# Fitting a Helical Minibinder to a PD(D/E)XK Endonuclease Domain

A surface built from strands and loops poses a mixed chemical problem: a binder must cover its nonpolar side chains without stranding the polar groups beside them. Here that surface belongs to a bacterial PD(D/E)XK endonuclease domain-containing protein, and the binder is a helical protein of 64 residues.

Target sequence: MRGHTMSVVFKRIRYVDLNAKQKENYNYQKASAVLADYGYVTLRLSDDWQGADFIAQHIDGRTFIRVQLKSRPAFAKKYIGKDLYIAFFDGASWYLYPHDRVLDQLLDTSQVAQTLSWAERGGYSWRSAPDVLRRLLESYKLSS

Starting binder: MKSVIEQFFDFMEYMQEGPGNPAEPRRALARLKNAISPKDPELDSQFEAMFENFERAIEEQYGQ

This is the structural model for those sequences.
Amino acid sequence: MRGHTMSVVFKRIRYVDLNAKQKENYNYQKASAVLADYGYVTLRLSDDWQGADFIAQHIDGRTFIRVQLKSRPAFAKKYIGKDLYIAFFDGASWYLYPHDRVLDQLLDTSQVAQTLSWAERGGYSWRSAPDVLRRLLESYKLSS
Amino acid sequence: MKSVIEQFFDFMEYMQEGPGNPAEPRRALARLKNAISPKDPELDSQFEAMFENFERAIEEQYGQ
Repeated sequence: MRGHTMSVVFKRIRYVDLNAKQKENYNYQKASAVLADYGYVTLRLSDDWQGADFIAQHIDGRTFIRVQLKSRPAFAKKYIGKDLYIAFFDGASWYLYPHDRVLDQLLDTSQVAQTLSWAERGGYSWRSAPDVLRRLLESYKLSS
Repeated sequence: MKSVIEQFFDFMEYMQEGPGNPAEPRRALARLKNAISPKDPELDSQFEAMFENFERAIEEQYGQ
């Protein structure tokens, strides 16, 4: 009888119980799984190579994107000009948006550029996205 | 000396720009495969899938 080798327990975890590295792995695995439905294979980068956490290659063999994973919608001056996409999960859906294009749209259509955070910290990050940003991001929602 | 990841990105950009000589992407892909040593079996599987995608794209674009 080999009772010790026969039991694998599949209990669901709570995300809040994961440590920082476990959360990074969890988020990458989930983002990669959603992108698989869109025909992408992902390669995780060991270093933050030019601002990207991973790359994704489309099965067409010609299309690729550089992706930075975030816990919430975010923009940073240091990401400008790097051809980066931002991926985040809002609690219901994954979003994948082009950093520079959405930033330009946000700056053109709102007073967010007048906030102290952009002037002093060189970035925006929201726990809850303002309505104008949520509307801009709707076309970048991924379904699974 | 370029890392494996840098060589991979160079090849992706090469494929996006549309190489002028049909034989060049096949030779460049062969050189990239030789530069990537499969010392990590899990990484080898990820690269193999990506290489298959490159091979298919070359065949579709250049008729081979």

Every structure and binding outcome below comes from prediction, with nothing measured. Each round applies several swaps to the current lead, the best design so far. Residues belong to the binder unless marked as the target's.

## The faces of the helices

Round 1 swaps phenylalanine 9 to tryptophan, methionine 15 to tyrosine, phenylalanine 54 to leucine and alanine 57 to isoleucine. The starting binder has no reliable placement, so its contacts are unknown. Computed binding goes down, and the variant's equally uncertain placement offers no explanation.

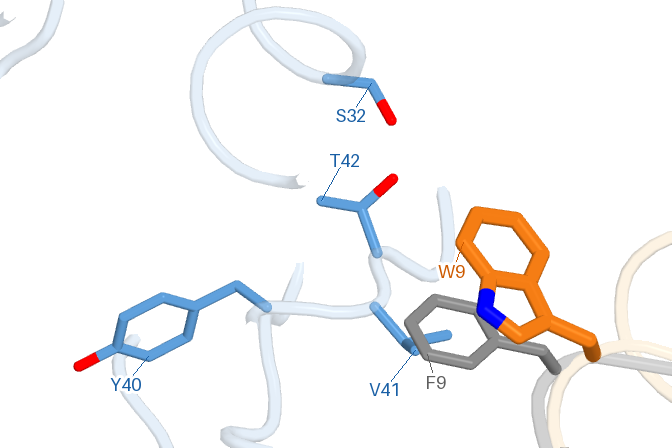
Phenylalanine 9 (gray, old binder overlaid on the new pose) to tryptophan (orange), with target Ser32, Tyr40, Val41 and Thr42 (blue). The close-ups each come from a single predicted structure, whose polar contacts are dashed; only those that persist from model to model count as bonds in the text.

Round 2, from the same unplaced start, changes methionine 12 to tyrosine, glutamine 16 to tyrosine, glutamine 46 to tryptophan and alanine 57 to asparagine. The set is computed to be unfavorable. The added rings produce no defined interface.

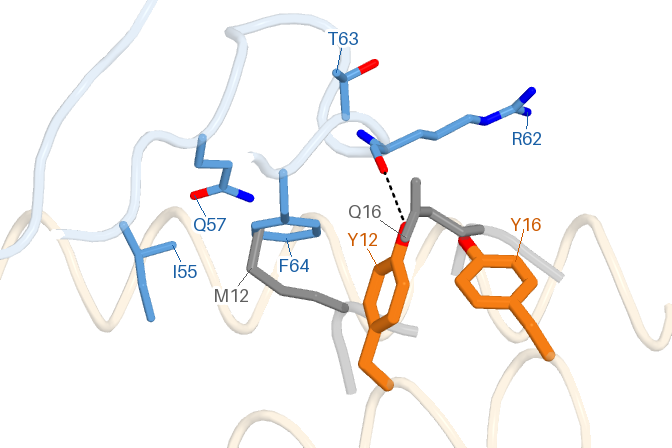
Methionine 12 and glutamine 16 to tyrosine, with target Ile55, Gln57 and Phe64.

Round 3 takes asparagine 53 to glycine and alanine 57 to tryptophan, neither with known contacts. The pair is predicted to impair binding. Docking stays uncertain, and glycine may loosen helix 3.

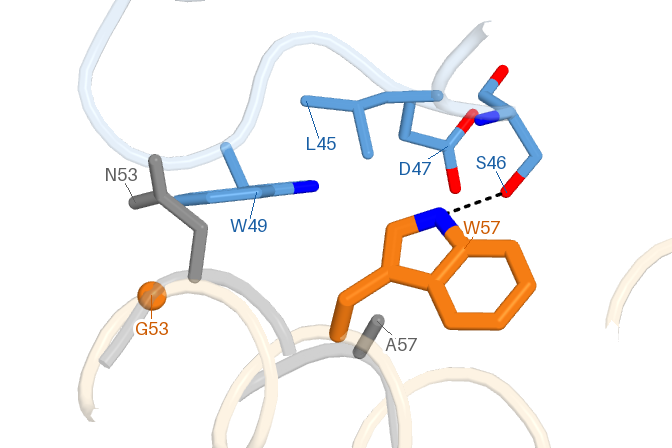
Asparagine 53 to glycine and alanine 57 to tryptophan, old binder overlaid on the new pose, with target Leu45 and Trp49.

Round 4 swaps phenylalanine 8 to leucine and alanine 28 to glycine, again without known contacts. Computed binding goes up, making this the current lead. The binder now has a defined position, with Leu8 against target Ile55 and Gly28 making no lasting contact. Leucine may fit better than the rigid ring, although neither swap is tested alone.

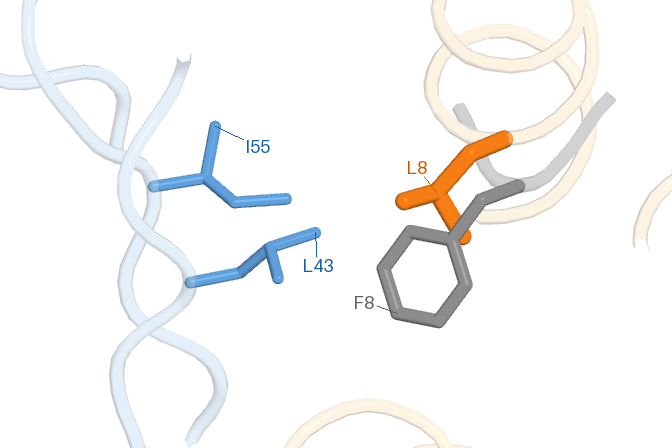
Phenylalanine 8 to leucine, with target Leu43 and Ile55.

## The strands around target Ile55 and Phe64

Round 5 changes methionine 1 to glutamine, methionine 12 to histidine, phenylalanine 47 to leucine and alanine 49 to glutamine. Met1 has no steady partner, Met12 covers target Ile55, Gln57 and Phe64, Phe47 meets target Leu43, and Ala49 grazes target Val41 and Gln57. The swaps are predicted to improve binding, and all are kept.

His12 lies against target Thr63 and Phe64, Gln49 rests on target Val41, and Leu47 only brushes target Leu43. Leu8 shifts to target Phe64 while Ile5 takes over target Ile55, suggesting that helix 1 has found a better seat.

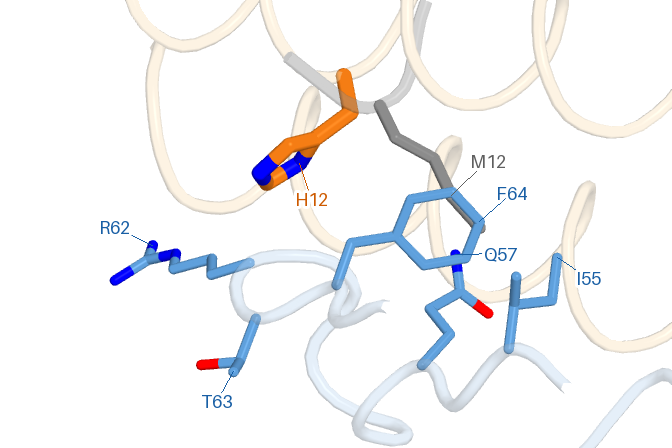
Methionine 12 to histidine, with target Ile55, Gln57, Thr63 and Phe64.

Round 6 swaps isoleucine 5 to arginine and leucine 8 to valine. Ile5 nestles among target Leu45, Trp49 and Ile55, while Leu8 touches target Phe64. Computed binding goes down sharply, and the binder loses its defined position. A charge in a nonpolar patch and a shorter residue 8 could both contribute.

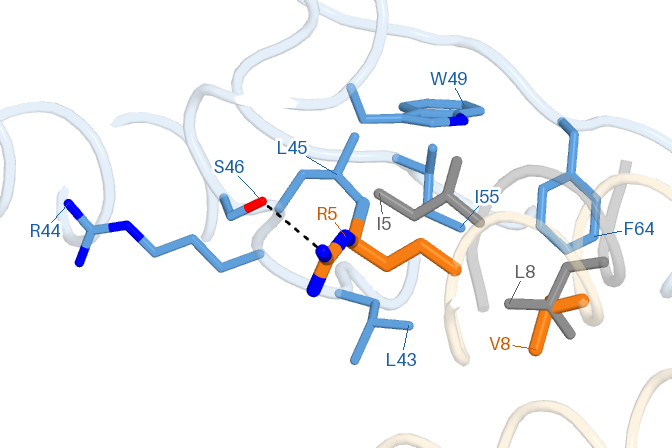
Isoleucine 5 to arginine and leucine 8 to valine, with target Leu45, Trp49, Ile55 and Phe64.

Round 7 changes histidine 12 to phenylalanine, asparagine 53 to valine and alanine 57 to tyrosine. His12 touches target Thr63 and Phe64, Asn53 hydrogen-bonds to target Gln57, and Ala57 meets target Gly61. The combination is computed to be strongly unfavorable. No reliable placement remains, perhaps because valine cannot supply that hydrogen bond or tyrosine crowds the loop.

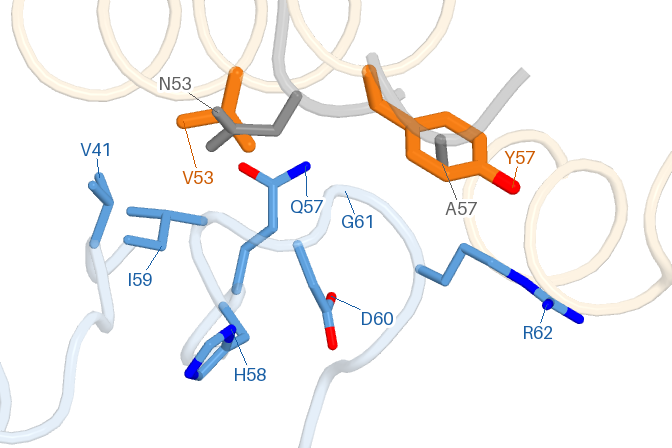
Asparagine 53 to valine and alanine 57 to tyrosine, with target Gln57, Ile59 and Gly61.

Round 8 takes leucine 43 to valine and glutamine 49 to aspartate, at positions touching target Leu45 and Val41, respectively. Computed binding barely moves, so the current lead stands. Val43 now meets target Leu43 and Asp49 retains target Val41, suggesting some tolerance here.

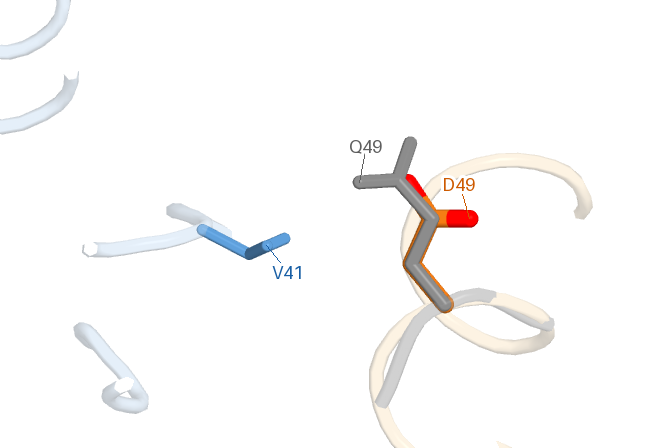
Glutamine 49 to aspartate, with target Val41.

Round 9 swaps isoleucine 5 to leucine and leucine 8 to tyrosine, where helix 1 covers target Leu45, Trp49, Ile55 and Phe64. The pair is predicted to diminish binding greatly. Docking becomes uncertain, hinting that shape matters here as well as hydrophobicity.

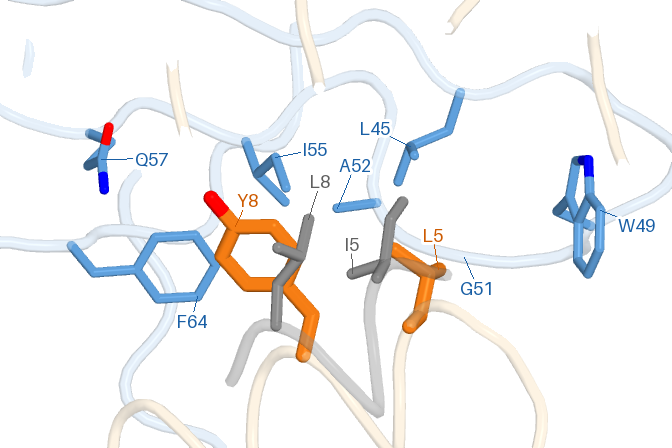
Isoleucine 5 to leucine and leucine 8 to tyrosine, with target Leu45, Trp49, Ile55 and Phe64.

Round 10 changes leucine 8 to serine and arginine 56 to asparagine. Leu8 touches target Phe64, and Arg56 hydrogen-bonds to the backbone of target Ile59. Computed binding goes down steeply, leaving no settled interface. The shorter side chains may reach neither partner.

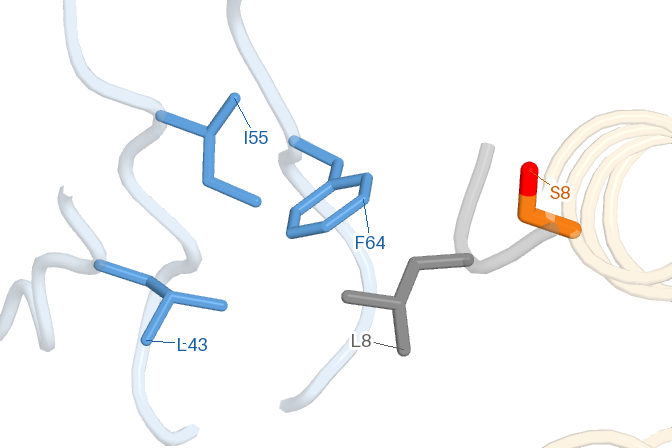
Leucine 8 to serine, overlaid on the earlier pose, with target Leu43, Ile55 and Phe64.

Round 11 swaps leucine 8 to isoleucine, phenylalanine 9 to leucine and leucine 47 to histidine. Leu8 meets target Phe64, Phe9 spans target Ile55, Phe64, Ile65 and Arg66, and Leu47 grazes target Leu43. These changes are predicted to impair binding severely. The binder cannot be placed reliably, and losing the broad contact of Phe9 is one plausible cause.

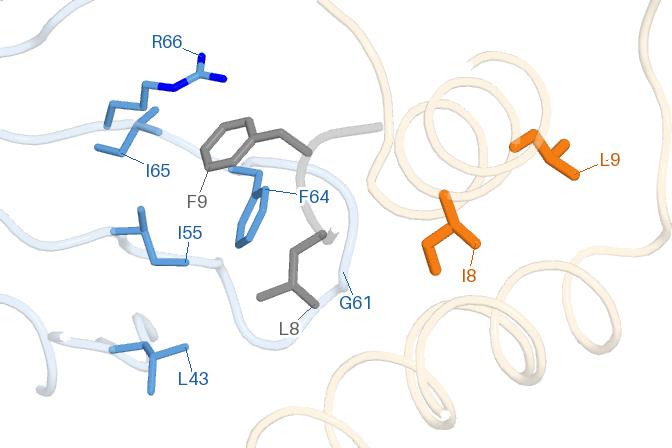
Phenylalanine 9 to leucine and leucine 8 to isoleucine, overlaid on the earlier pose, with target Ile55, Phe64 and Arg66.

## The rims at target Trp49 and Arg62

Round 12 changes serine 3 to glutamate, glutamine 7 to lysine and glutamine 61 to methionine. Only Gln61 has a partner, lightly touching target Arg62. Computed binding is essentially unchanged, and the swaps are dropped. Lys2 gains target Trp49 while Val4 and Met50 lose target Leu45 and Leu43, respectively, possibly an even trade.

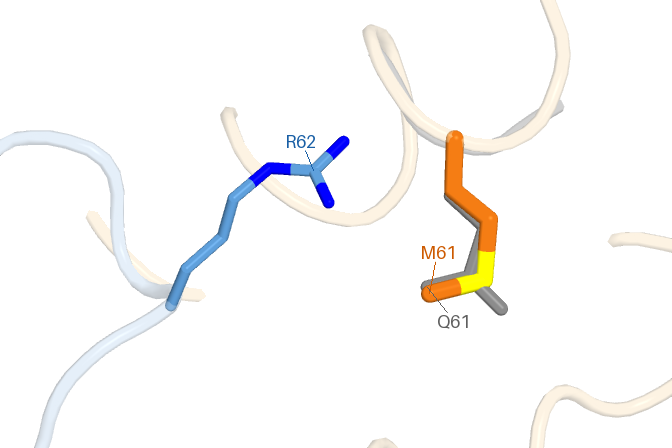
Glutamine 61 to methionine, with target Arg62.

Round 13 swaps isoleucine 5 to lysine, glutamine 49 to phenylalanine and glutamate 60 to isoleucine. Ile5 occupies its nonpolar patch, Gln49 touches target Val41, and Glu60 forms a salt bridge with target Arg62. The set is computed to be unfavorable.

Lys5 keeps the patch and adds a salt bridge to target Asp47, but the bridge from position 60 disappears, as does the hydrogen bond from Arg56. The new polar contacts may not repay those losses and the cost of stripping water from lysine.

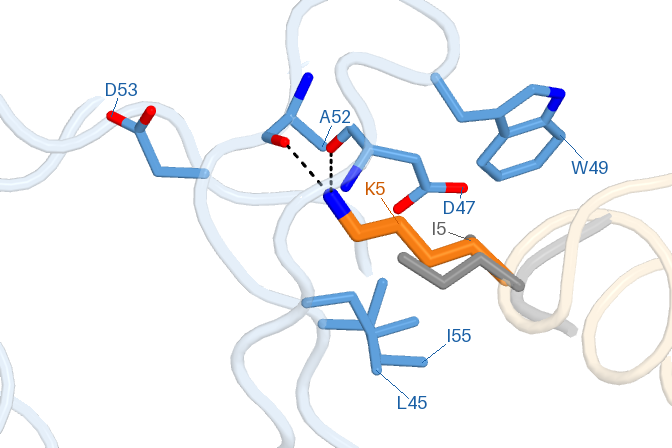
Isoleucine 5 to lysine, with target Leu45, Asp47, Trp49 and Ile55.

## The center and its flanking loops

Round 14 changes methionine 50 to phenylalanine and alanine 57 to leucine. Met50 lies among target Val41, Thr42, Leu43, Ile55, Gln57 and Phe64, while Ala57 touches target Gly61. The pair is predicted to boost binding greatly and enters the current lead.

Phe50 keeps the same neighbors and the hydrogen bond from its backbone to target Gln57. Leu57 extends to target Arg62, whose backbone now hydrogen-bonds with His12, and Ser3 bonds to target Trp49. The ring probably fills the center more fully while leucine covers more loop, but their contributions cannot be separated.

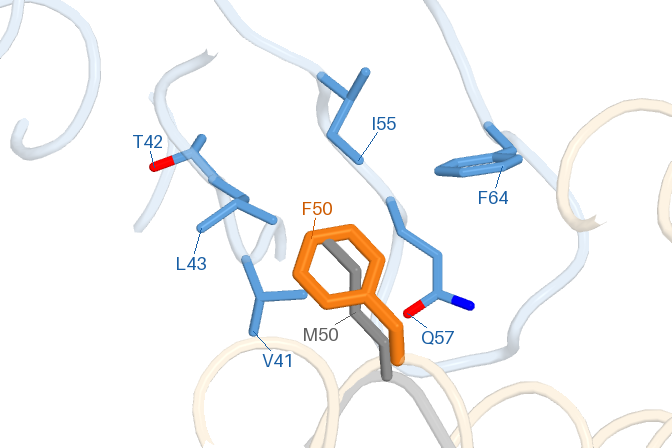
Methionine 50 to phenylalanine, with target Val41, Leu43, Ile55, Gln57 and Phe64.

Round 15 swaps glutamate 6 to aspartate, asparagine 21 to serine and aspartate 44 to serine. Only Glu6 makes steady contact, leaning on target Trp49 and hydrogen-bonding to target Gln50. Computed binding goes up, and all three carry forward. Asp6 keeps target Trp49 but loses the hydrogen bond, and neither serine engages the target, so the contacts leave this gain unexplained.

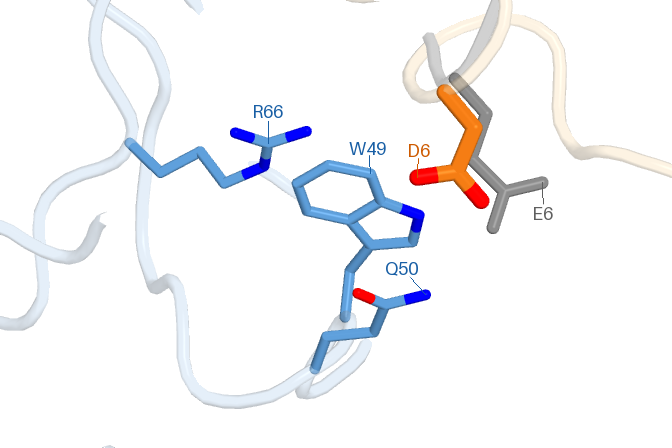
Glutamate 6 to aspartate, with target Trp49, Gln50 and Arg66.

Round 16 takes phenylalanine 54 to tyrosine and leucine 57 to isoleucine. Phe54 rests on target Phe64, and Leu57 on target Gly61 and Arg62. The pair is computed to be highly unfavorable. Tyr54 instead hydrogen-bonds to target Gln57, Ile57 moves to target Asp60, and His12 and Phe50 lose their hydrogen bonds, though others form. The added hydroxyl or altered branching may pull the helices out of position.

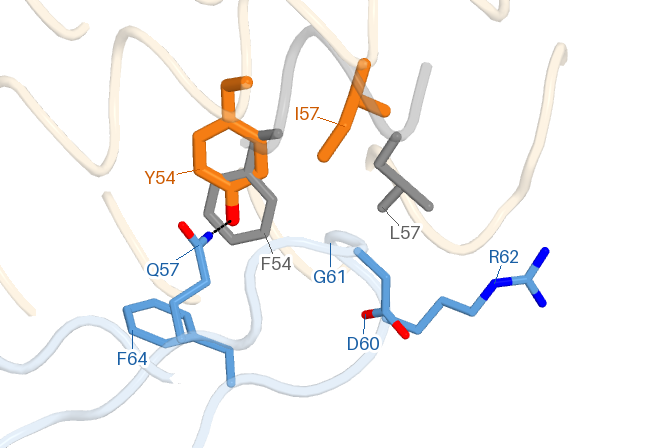
Leucine 57 to isoleucine and phenylalanine 54 to tyrosine, with target Gln57, Asp60, Arg62 and Phe64.

Round 17 changes valine 4 to proline, leucine 8 to phenylalanine, serine 37 to alanine and leucine 57 to alanine. Only the leucines have steady partners: target Phe64 for Leu8, and target Gly61 and Arg62 for Leu57. Computed binding goes down substantially. Those partners persist, so contacts explain little, though alanine may cover the loop less well and proline could disturb helix 1.

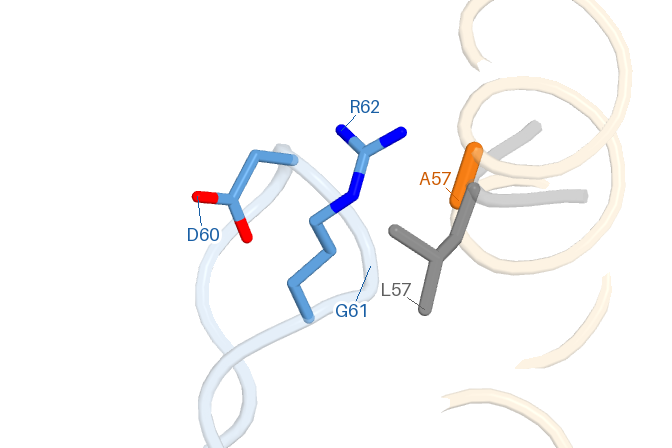
Leucine 57 to alanine, with target Asp60, Gly61 and Arg62.

Round 18 swaps aspartate 6 to glutamate and arginine 56 to tyrosine. Asp6 touches target Trp49, and Arg56 now only skims target Ile59. Computed binding holds about level, and the current lead stays. Glu6 trades that packing for a hydrogen bond to target Gln50 and Tyr56 meets target Asp60, perhaps comparable exchanges.

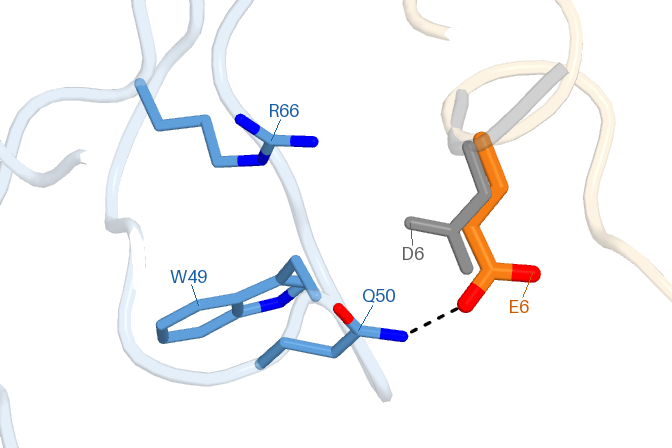
Aspartate 6 to glutamate, with target Trp49, Gln50 and Arg66.

## The whole interface

The best design comes from round 15 and also carries the swaps of rounds 4, 5 and 14. Its interface is confidently modelled, and its predicted binding far exceeds that of the start.

Final binder: QKSVIDQLFDFHEYMQEGPGSPAEPRRGLARLKNAISPKDPELSSQLEQFFENFERLIEEQYGQ

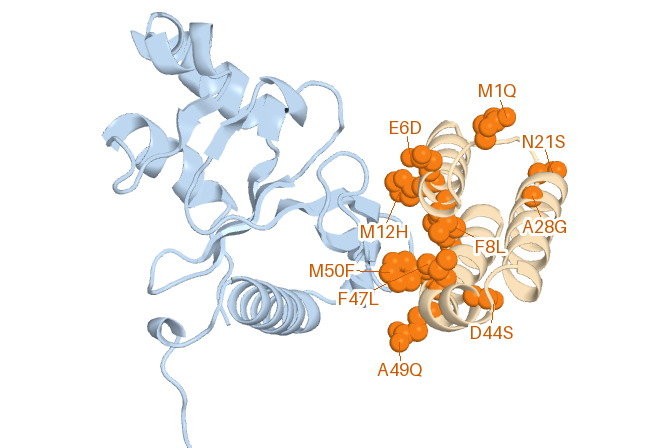
The final complex, with the target pale blue, the binder pale orange and side chains changed from the start as orange spheres.

The predictions favor nonpolar side chains of the right shape across the target's strands. Helix 3 supplies aromatic Phe50 at the center, Phe54 against target Phe64, and Leu57 over target Gly61 and Arg62. Helix 1 supplies Ile5 for target Leu45, Trp49 and Ile55, with Leu8 and aromatic Phe9 beside target Phe64. Polar His12 and Asn53 add hydrogen bonds to the target's Arg62 backbone and Gln57, respectively. Positions 6, 43 and 49 appear more permissive.

The predictions disfavor designs that put a positive charge at position 5, replace Leu8, shrink Phe9, remove the polar groups at 12 and 53, or pair Tyr54 with Ile57. Each warning rests on swaps made in combination, but together they suggest that even conservative changes within this packed surface deserve caution.